# Fitting a minibinder to antibiotic biosynthesis monooxygenase

How does a small helical protein hold a surface that mixes oily rings with charges and exposed backbone? The rings are best shielded from water, while polar groups need a new partner for the water they give up. This site on an antibiotic biosynthesis monooxygenase from Lactobacillales poses both problems.

The target sequence is: MTIVQTAVFTVDKDYQEAFLEKIKRDVASLKAWPGNLAAEGWQGEDKGDSIEFILLSKWNYKTDFEAWLNRPGHKEGHSDPKTQEVRKHVSRKVSTYKVLAD

The 91-residue starting binder is: NNNYEGLTPGMEQAIIELAVRVMTRWRRQAGQQPQPPGEQEHYNRRVRRWARQQLREAPELFLDWLIEQARDDPEAQQRLIRLRAEYRRRQ

Modelled complex:
């Protein structure tokens, strides 16, 4: 069953530019990942102190997405001080949806 | 891409085929529904393209990662460890 995986990020506006670059990198790596059908990043409207971003990807197998979560370099990036500082200013909500029609 | 010099074509091809083996094992762990004929072959071609890109960008990082992912496949893991040792000797 085809699924869409979403991550919705609420990002402190001061970190908007740095987070945009992260989204671009994630979309590129998702599109390159074996088994990925599609990937996109969406930016919400600016609404004061924060901005919303959505990272979504489409898969026939959720396990291919789960493998992507363990991709090369992902753990090393979490140890980077700049990445750790940005994470303090971002909240995340993840969801999985079954594709009913397309 | 300063780290690429240590890979012979034979080493590169061996690592790519081991990447196919490792990635295919991950897929099978899920017990997913059967796919149309040729889908697995298409996936394998994508794995080869992706693995070649990883080797161009950061070969030692990719080898380290593959070795970890191969922990449930000792035969593949040992082949990767020997390939990493050879890569390191050629540095």
């Amino acid at each position: 069953m085809t699924i869409v995986q979403t991550a919705v990020f609420t990002v402190d506006k001061d970190y908007q530019e740095a987070f945009l670059e992260k989204i671009k990198r994630d979309v590129a790596s998702l599109k390159a990942w074996p088994g990925n059908l599609a990937a996109e990043g969406w930016q919400g409207e600016d609404k004061g102190d924060s901005i919303e971003f959505i990272l979504l990807s489409k898969w026939n197998y959720k396990t291919d997405f789960e493998a992507w979560l363990n991709r090369p370099g992902h753990k090393e990036g979490h140890s980077d001080p700049k990445t750790q500082e940005v994470r303090k200013h971002v909240s995340r909500k993840v969801s999985t949806y079954k594709v009913l029609a397309d | 891409n300063n780290n690429y010099e240590g890979l012979t074509p034979g080493m590169e091809q061996a690592i790519i085929e081991l990447a196919v083996r490792v990635m295919t094992r991950w897929r099978r762990q899920a017990g997913q529904q059967p796919q149309p004929p040729g889908e697995q072959e298409h996936y394998n071609r994508r794995v080869r393209r992706w693995a070649r890109q990883q080797l161009r960008e950061a070969p030692e990082l990719f080898l380290d990662w593959l070795i970890e992912q191969a922990r449930d496949d000792p035969e593949a893991q040992q082949r990767l460890i020997r390939l990493r040792a050879e890569y390191r000797r050629r540095q």

All structures and effects on binding here are computed predictions, not measurements. Each variant is built on the working design, meaning the best one so far.

## 1. Trp50Val

Trp50, in binder helix 3, rests against target Ala32, Trp33, Pro34 and Pro72. Would Trp50Val loosen the binder's grip?

Yes, the predicted grip is far weaker. Valine still meets target Trp33 and Pro34, but seems too small to bridge to Pro72. New contacts from binder Gln54 and Leu61 do not compensate.

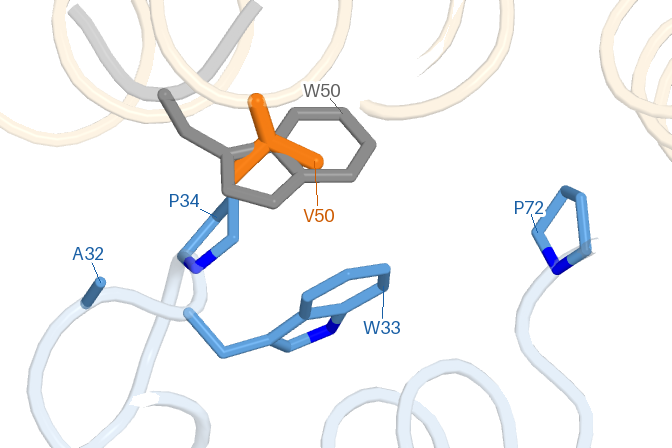
Trp50Val, with the old side chain gray, the new one orange, and target Ala32, Trp33, Pro34 and Pro72 blue. Only one of the repeated predictions is pictured each time, with dashes for its possible hydrogen bonds; the text follows the consensus of the predictions, so the two can differ.

## 2. Trp65Asn

In binder helix 4, Trp65 lies against target Trp33, Arg71 and Pro72 and hydrogen-bonds to the backbone of Asn70. Would Trp65Asn make binding worse or better?

Far worse, in the prediction, and no reliable bound arrangement emerges. Asparagine can donate a hydrogen bond, but probably cannot replace the broad indole ring.

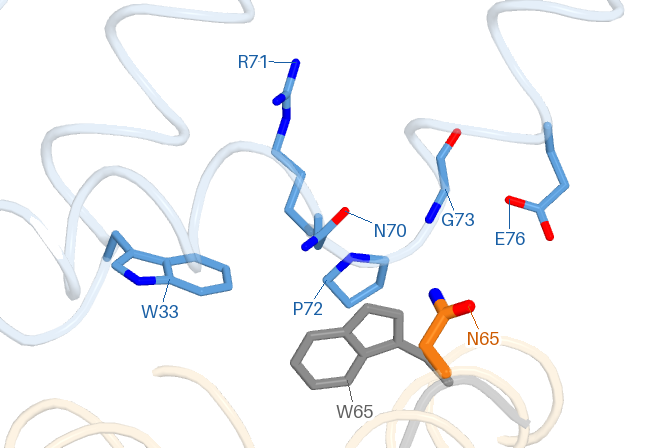
Trp65Asn, laid onto the earlier pose beside target Trp33, Asn70, Arg71 and Pro72.

## 3. Ala30Gln + Leu61Trp

Binder Ala30 touches target Thr63, while binder Leu61 grazes target Gly73 and Glu76. Is binding lost with Ala30Gln + Leu61Trp?

Yes, predicted binding falls steeply, and the binder's placement becomes uncertain. Both edits add bulk, so crowding is plausible, but either could be responsible.

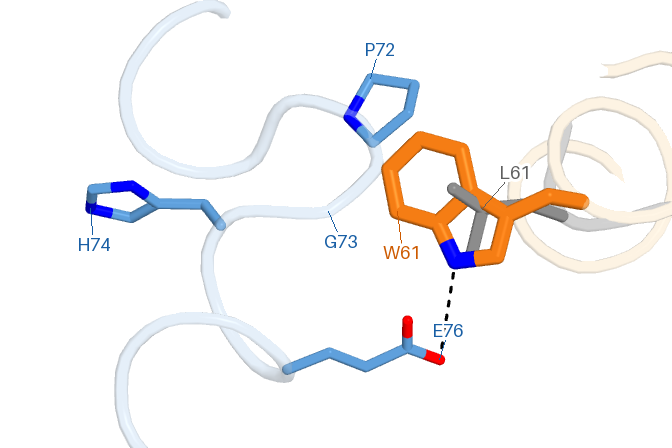
Leu61Trp near target Pro72, Gly73, His74 and Glu76.

## 4. Ile16Val

Ile16, in binder helix 2, has no consistent contact with the target. Would Ile16Val weaken the hold?

No, the modelled hold is about the same. Valine also stays clear of the target, so the missing methyl group probably matters little. The working design keeps isoleucine.

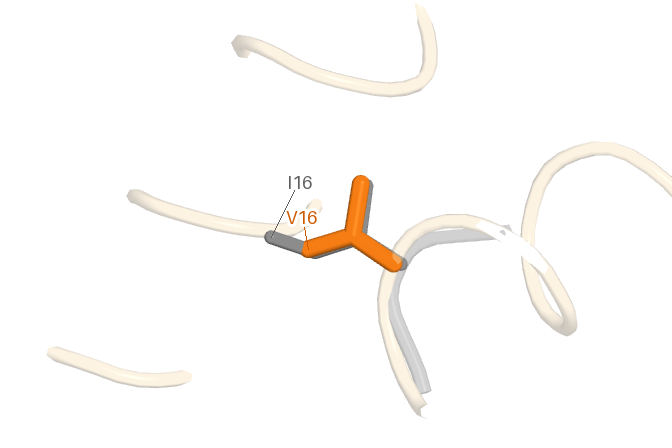
Ile16Val, with no target residue close enough to draw.

## 5. Met23Tyr

Met23, also in binder helix 2, leans on target Trp33. Would Met23Tyr hurt or help?

It hurts predicted binding badly, leaving no dependable model of the complex. Flexible methionine may fit beside the target's ring where a rigid, wider tyrosine cannot.

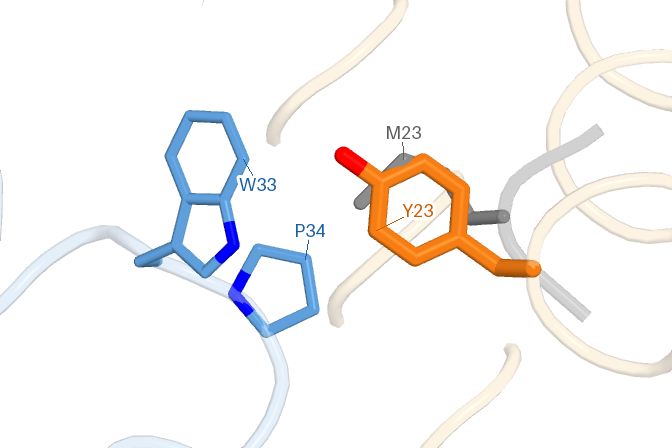
Met23Tyr beside target Trp33 and Pro34.

## 6. Arg46Val + Glu68Asp

Binder Arg46 hydrogen-bonds to the target backbone at Lys31, Trp33 and Asn36 and touches target Pro34. Binder Glu68 has no regular target partner. Does binding decline with Arg46Val + Glu68Asp?

Yes, computed binding drops sharply, with no trustworthy pose. Valine cannot supply arginine's hydrogen bonds, which is the likeliest cause, though neither edit is tested alone.

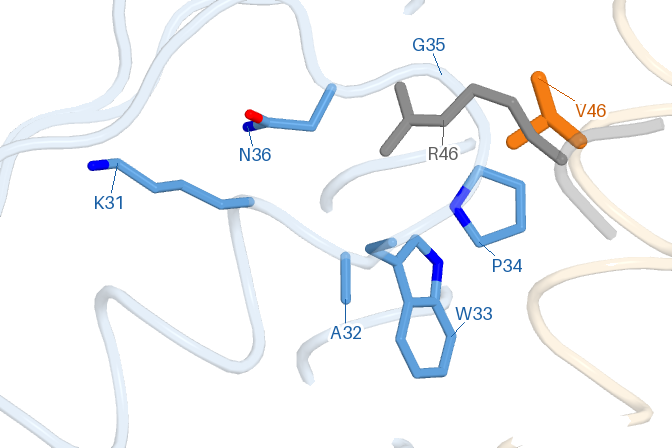
Arg46Val beside the target stretch from Lys31 to Asn36.

## 7. Tyr43Arg + Leu61Tyr

Binder Tyr43 covers target Pro34 and Gly35, and binder Leu61 skims target Gly73 and Glu76. Would Tyr43Arg + Leu61Tyr cost the binder its grip?

Yes, the expected grip is much looser, and the binder cannot be placed reliably. Losing a flat ring over the target loop could explain this, as could added bulk at binder position 61.

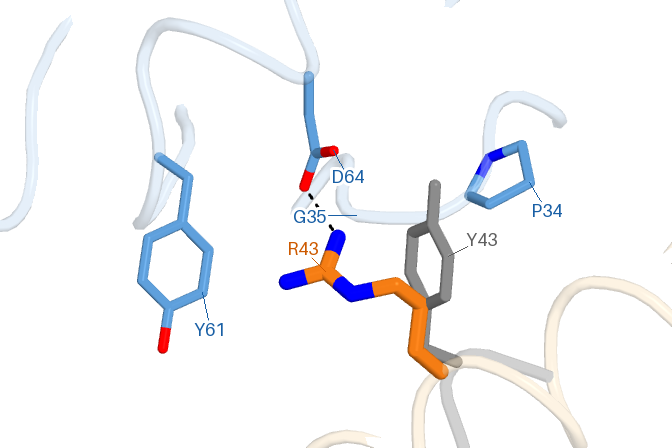
Tyr43Arg near target Pro34, Gly35, Tyr61 and Asp64.

## 8. Phe62Leu

Phe62, in binder helix 4, sits against target Pro72. Would Phe62Leu make a worse binder or a better one?

A better one, by prediction, and this becomes the working design. Leu62 makes no lasting target contact, but neighbouring Leu61 now settles onto target Pro72 and Gly73. The smaller side chain may let the helix seat more comfortably.

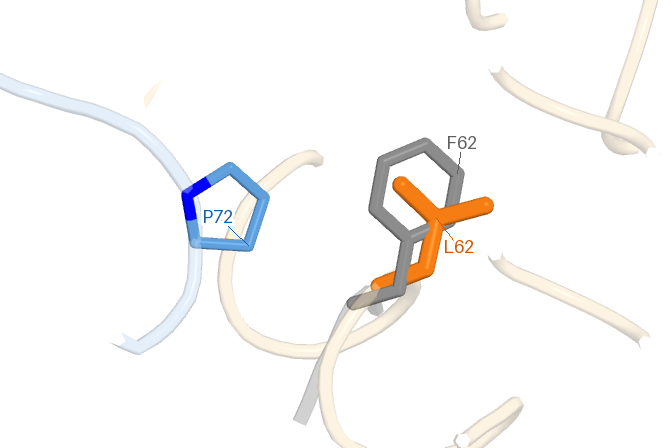
Phe62Leu beside target Pro72.

## 9. Trp26Met + Gln32Val

Binder Trp26 presses on target Ala67. Gln32, in a binder loop, touches target Tyr61 and hydrogen-bonds to Thr63. Is binding lost with Trp26Met + Gln32Val?

No, predicted binding improves, and both edits join the working design. Met26 only brushes target Ala67, while Val32 keeps the contact with target Tyr61. Binder Gln35 trades packing against that tyrosine for a backbone hydrogen bond, and binder Leu61 loses its recent contacts. Smaller side chains may ease the fit, but neither edit can be credited alone.

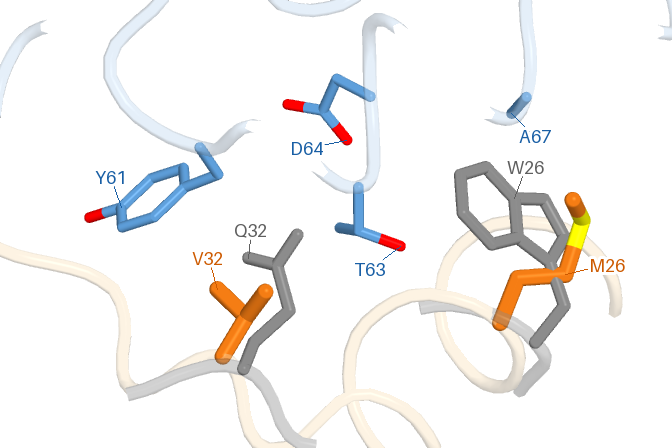
Trp26Met + Gln32Val near target Tyr61, Thr63, Asp64 and Ala67.

## 10. Arg27Leu + Gln69Asn

Binder Arg27 lies along target Tyr61 and forms a salt bridge with Asp64, while binder Gln69 just reaches target Asn70. Would Arg27Leu + Gln69Asn slacken the grip?

Yes, the modelled grip is far weaker. Leu27 touches target Tyr61 and Thr63, and Asn69 has no steady partner. The missing salt bridge is the likely cost, even though binder Tyr43 now hydrogen-bonds to target Asp64. The second edit may also contribute.

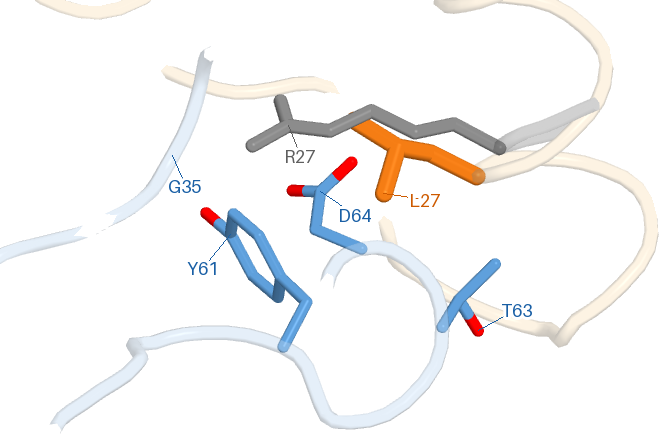
Arg27Leu near target Gly35, Tyr61, Thr63 and Asp64.

## 11. Val47Ile

Val47, in binder helix 3, contacts target Pro34. Would Val47Ile be worse for binding or better?

Neither, according to the prediction, so valine stays. Isoleucine meets the same proline, suggesting room for an extra methyl group but little reward for it.

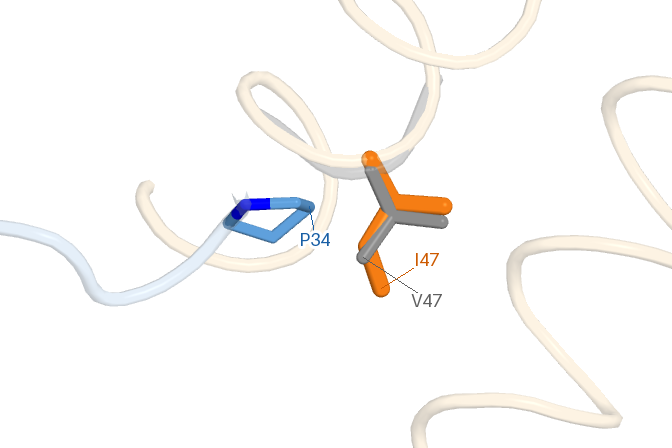
Val47Ile beside target Pro34.

## 12. Ala30Ser + Pro34Thr

Binder Ala30 rests on target Thr63, and the binder's own Pro34 grazes target Tyr61. Does binding suffer with Ala30Ser + Pro34Thr?

No, computed binding is preserved, though neither edit is kept. Both new residues retain the old contacts, and binder Glu39 gains a hydrogen bond to target Tyr61 as Gln35 loses its own. Serine is presumably small enough to stand in for alanine.

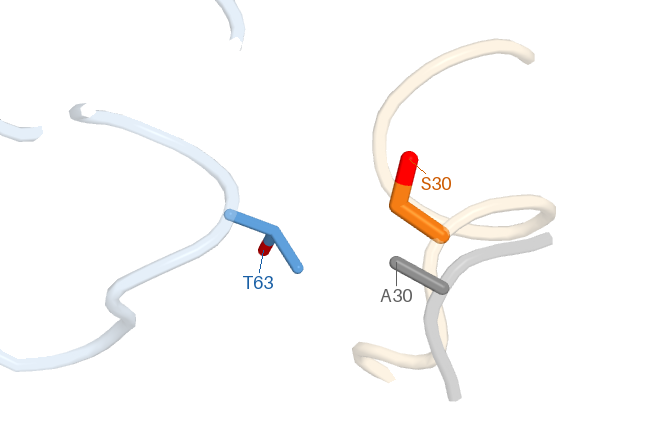
Ala30Ser beside target Thr63.

## 13. Pro34Met + Gln35Leu

In the binder loop, Pro34 lightly touches target Tyr61, and Gln35 makes a backbone hydrogen bond to it. Would Pro34Met + Gln35Leu loosen the hold?

No, the predicted hold is about the same, and the working design stands. Met34 makes no regular contact, while Leu35 lies against the tyrosine. That packing may offset the lost hydrogen bond.

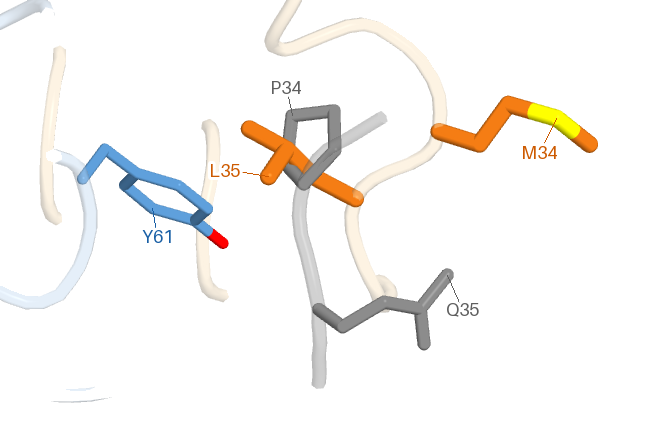
Pro34Met + Gln35Leu near target Tyr61, with the old binder laid onto the new pose.

## 14. Glu39Tyr + Trp50Val

Binder Glu39 skims target Tyr61, while binder Trp50 spans target Ala32, Trp33, Pro34 and Pro72. Would Glu39Tyr + Trp50Val weaken or strengthen binding?

It weakens predicted binding greatly. Tyr39 finds no stable partner, and Val50 reaches only target Ala32 and Trp33. Trp50Val was already damaging alone in design 1, so the lost ring is probably the main cause.

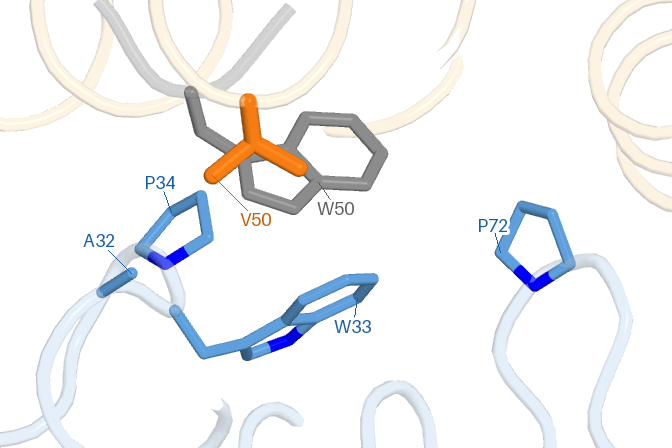
Trp50Val beside target Ala32, Trp33, Pro34 and Pro72.

## 15. Trp65Gln

Binder Trp65 still nestles against target Trp33, Arg71 and Pro72 and bonds to the Asn70 backbone. Is binding lost with Trp65Gln?

Yes, modelled binding declines steeply. Glutamine touches only target Gly73, and binder Trp50 loses contact with target Pro72. The large ring may therefore support nearby packing as well as its own.

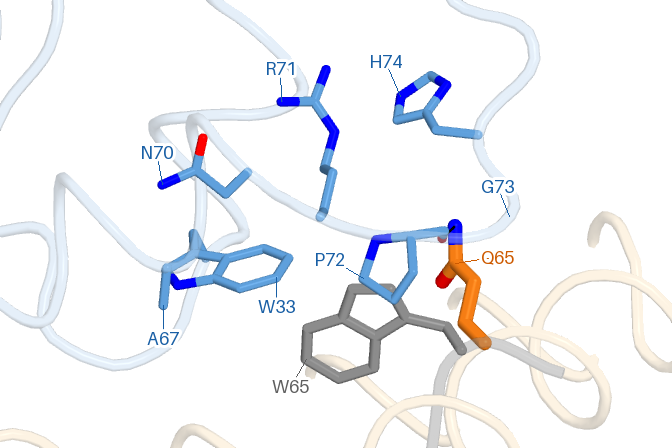
Trp65Gln near target Trp33, Asn70, Arg71, Pro72 and Gly73.

## 16. Arg27Pro

From binder helix 2, Arg27 pairs with target Asp64 and leans on Tyr61. Would Arg27Pro loosen the grip?

Yes, the predicted grip weakens, though less than in design 10. Pro27 makes a backbone hydrogen bond to target Thr63, and binder Arg28 takes over the old arginine's contacts, perhaps softening the loss. Binder Ala30, Val32 and Gln35 lose contacts, possibly because proline distorts the helix.

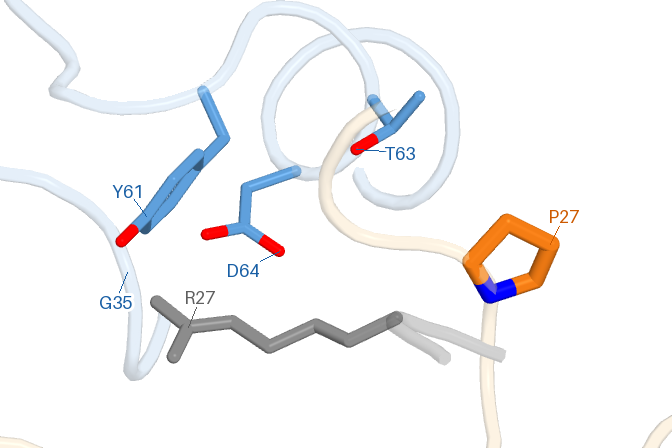
Arg27Pro near target Gly35, Tyr61, Thr63 and Asp64.

## 17. Trp65Ser

Binder Trp65 links target Trp33 with the stretch from Asn70 to Pro72. Would Trp65Ser leave the binder worse off or better?

Far worse off in computed binding, with no convincing bound arrangement. Like asparagine and glutamine, serine is smaller and polar, and probably offers too little surface here.

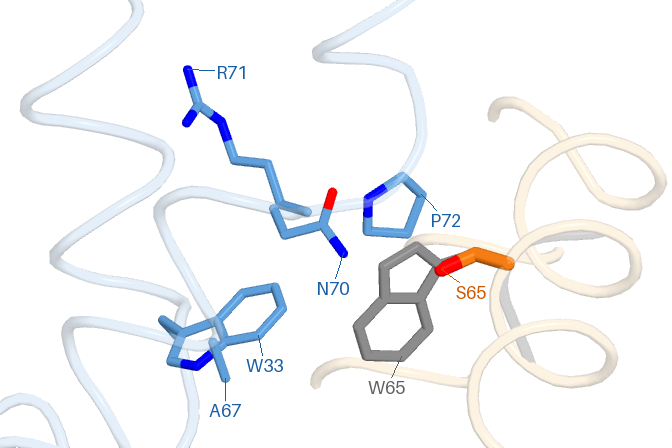
Trp65Ser, laid onto the earlier pose beside target Trp33, Asn70, Arg71 and Pro72.

## 18. Pro34Met

Binder Pro34 makes only glancing contact with target Tyr61. Does binding fall with Pro34Met alone?

No, predicted binding holds level, and proline stays. Methionine also just brushes the tyrosine, whose hydrogen bond passes from binder Gln35 to Glu39. This loop position seems to tolerate quite different side chains.

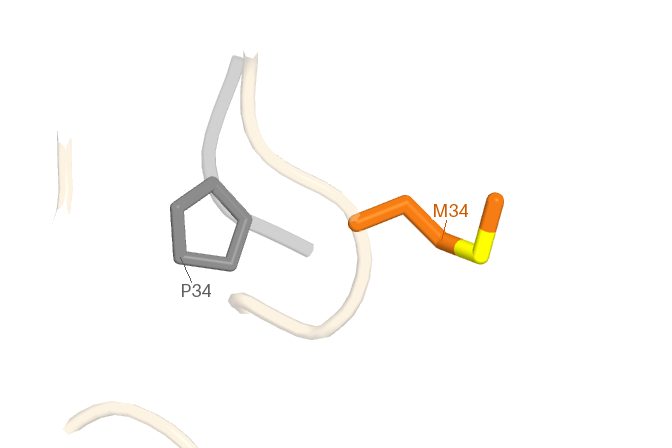
Pro34Met, with the old binder laid onto the new pose and no target residue close enough to draw.

## What this target wants from a binder

The best overall is design 9, carrying Trp26Met + Gln32Val + Phe62Leu. It is predicted to bind far better than the start, with a confidently modelled interface.

Its sequence is: NNNYEGLTPGMEQAIIELAVRVMTRMRRQAGVQPQPPGEQEHYNRRVRRWARQQLREAPELLLDWLIEQARDDPEAQQRLIRLRAEYRRRQ

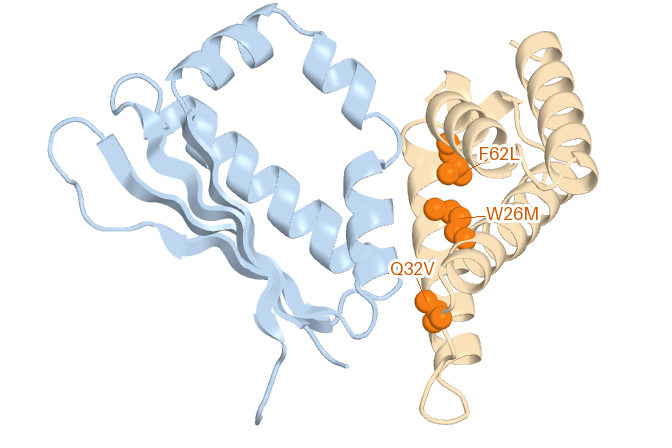
The final complex, with the target pale blue, the binder pale orange and side chains that differ from the start as orange spheres.

The predictions favor large aromatic side chains at binder positions 50 and 65, where tryptophans bridge target Trp33 and Pro72, with a flexible methionine alongside at 23. Over target Pro34, they accept either valine or isoleucine at binder position 47. They also appear to favor binder Tyr43 for covering that loop and Arg46 for bonding to its backbone, though this evidence comes from paired edits.

Charge pairing completes the modelled interface. An arginine at binder position 27 is favored opposite target Asp64, and binder Glu68 meets target Lys75, a salt bridge not tested in isolation.

Smaller hydrophobic residues are favored at binder position 62 and, as a pair, at 26 and 32, while positions 16 and 34 tolerate the changes tried. The predictions argue against shrinking either central tryptophan, putting tyrosine at 23 or proline at 27, and, less certainly, adding a bulky ring at binder position 61.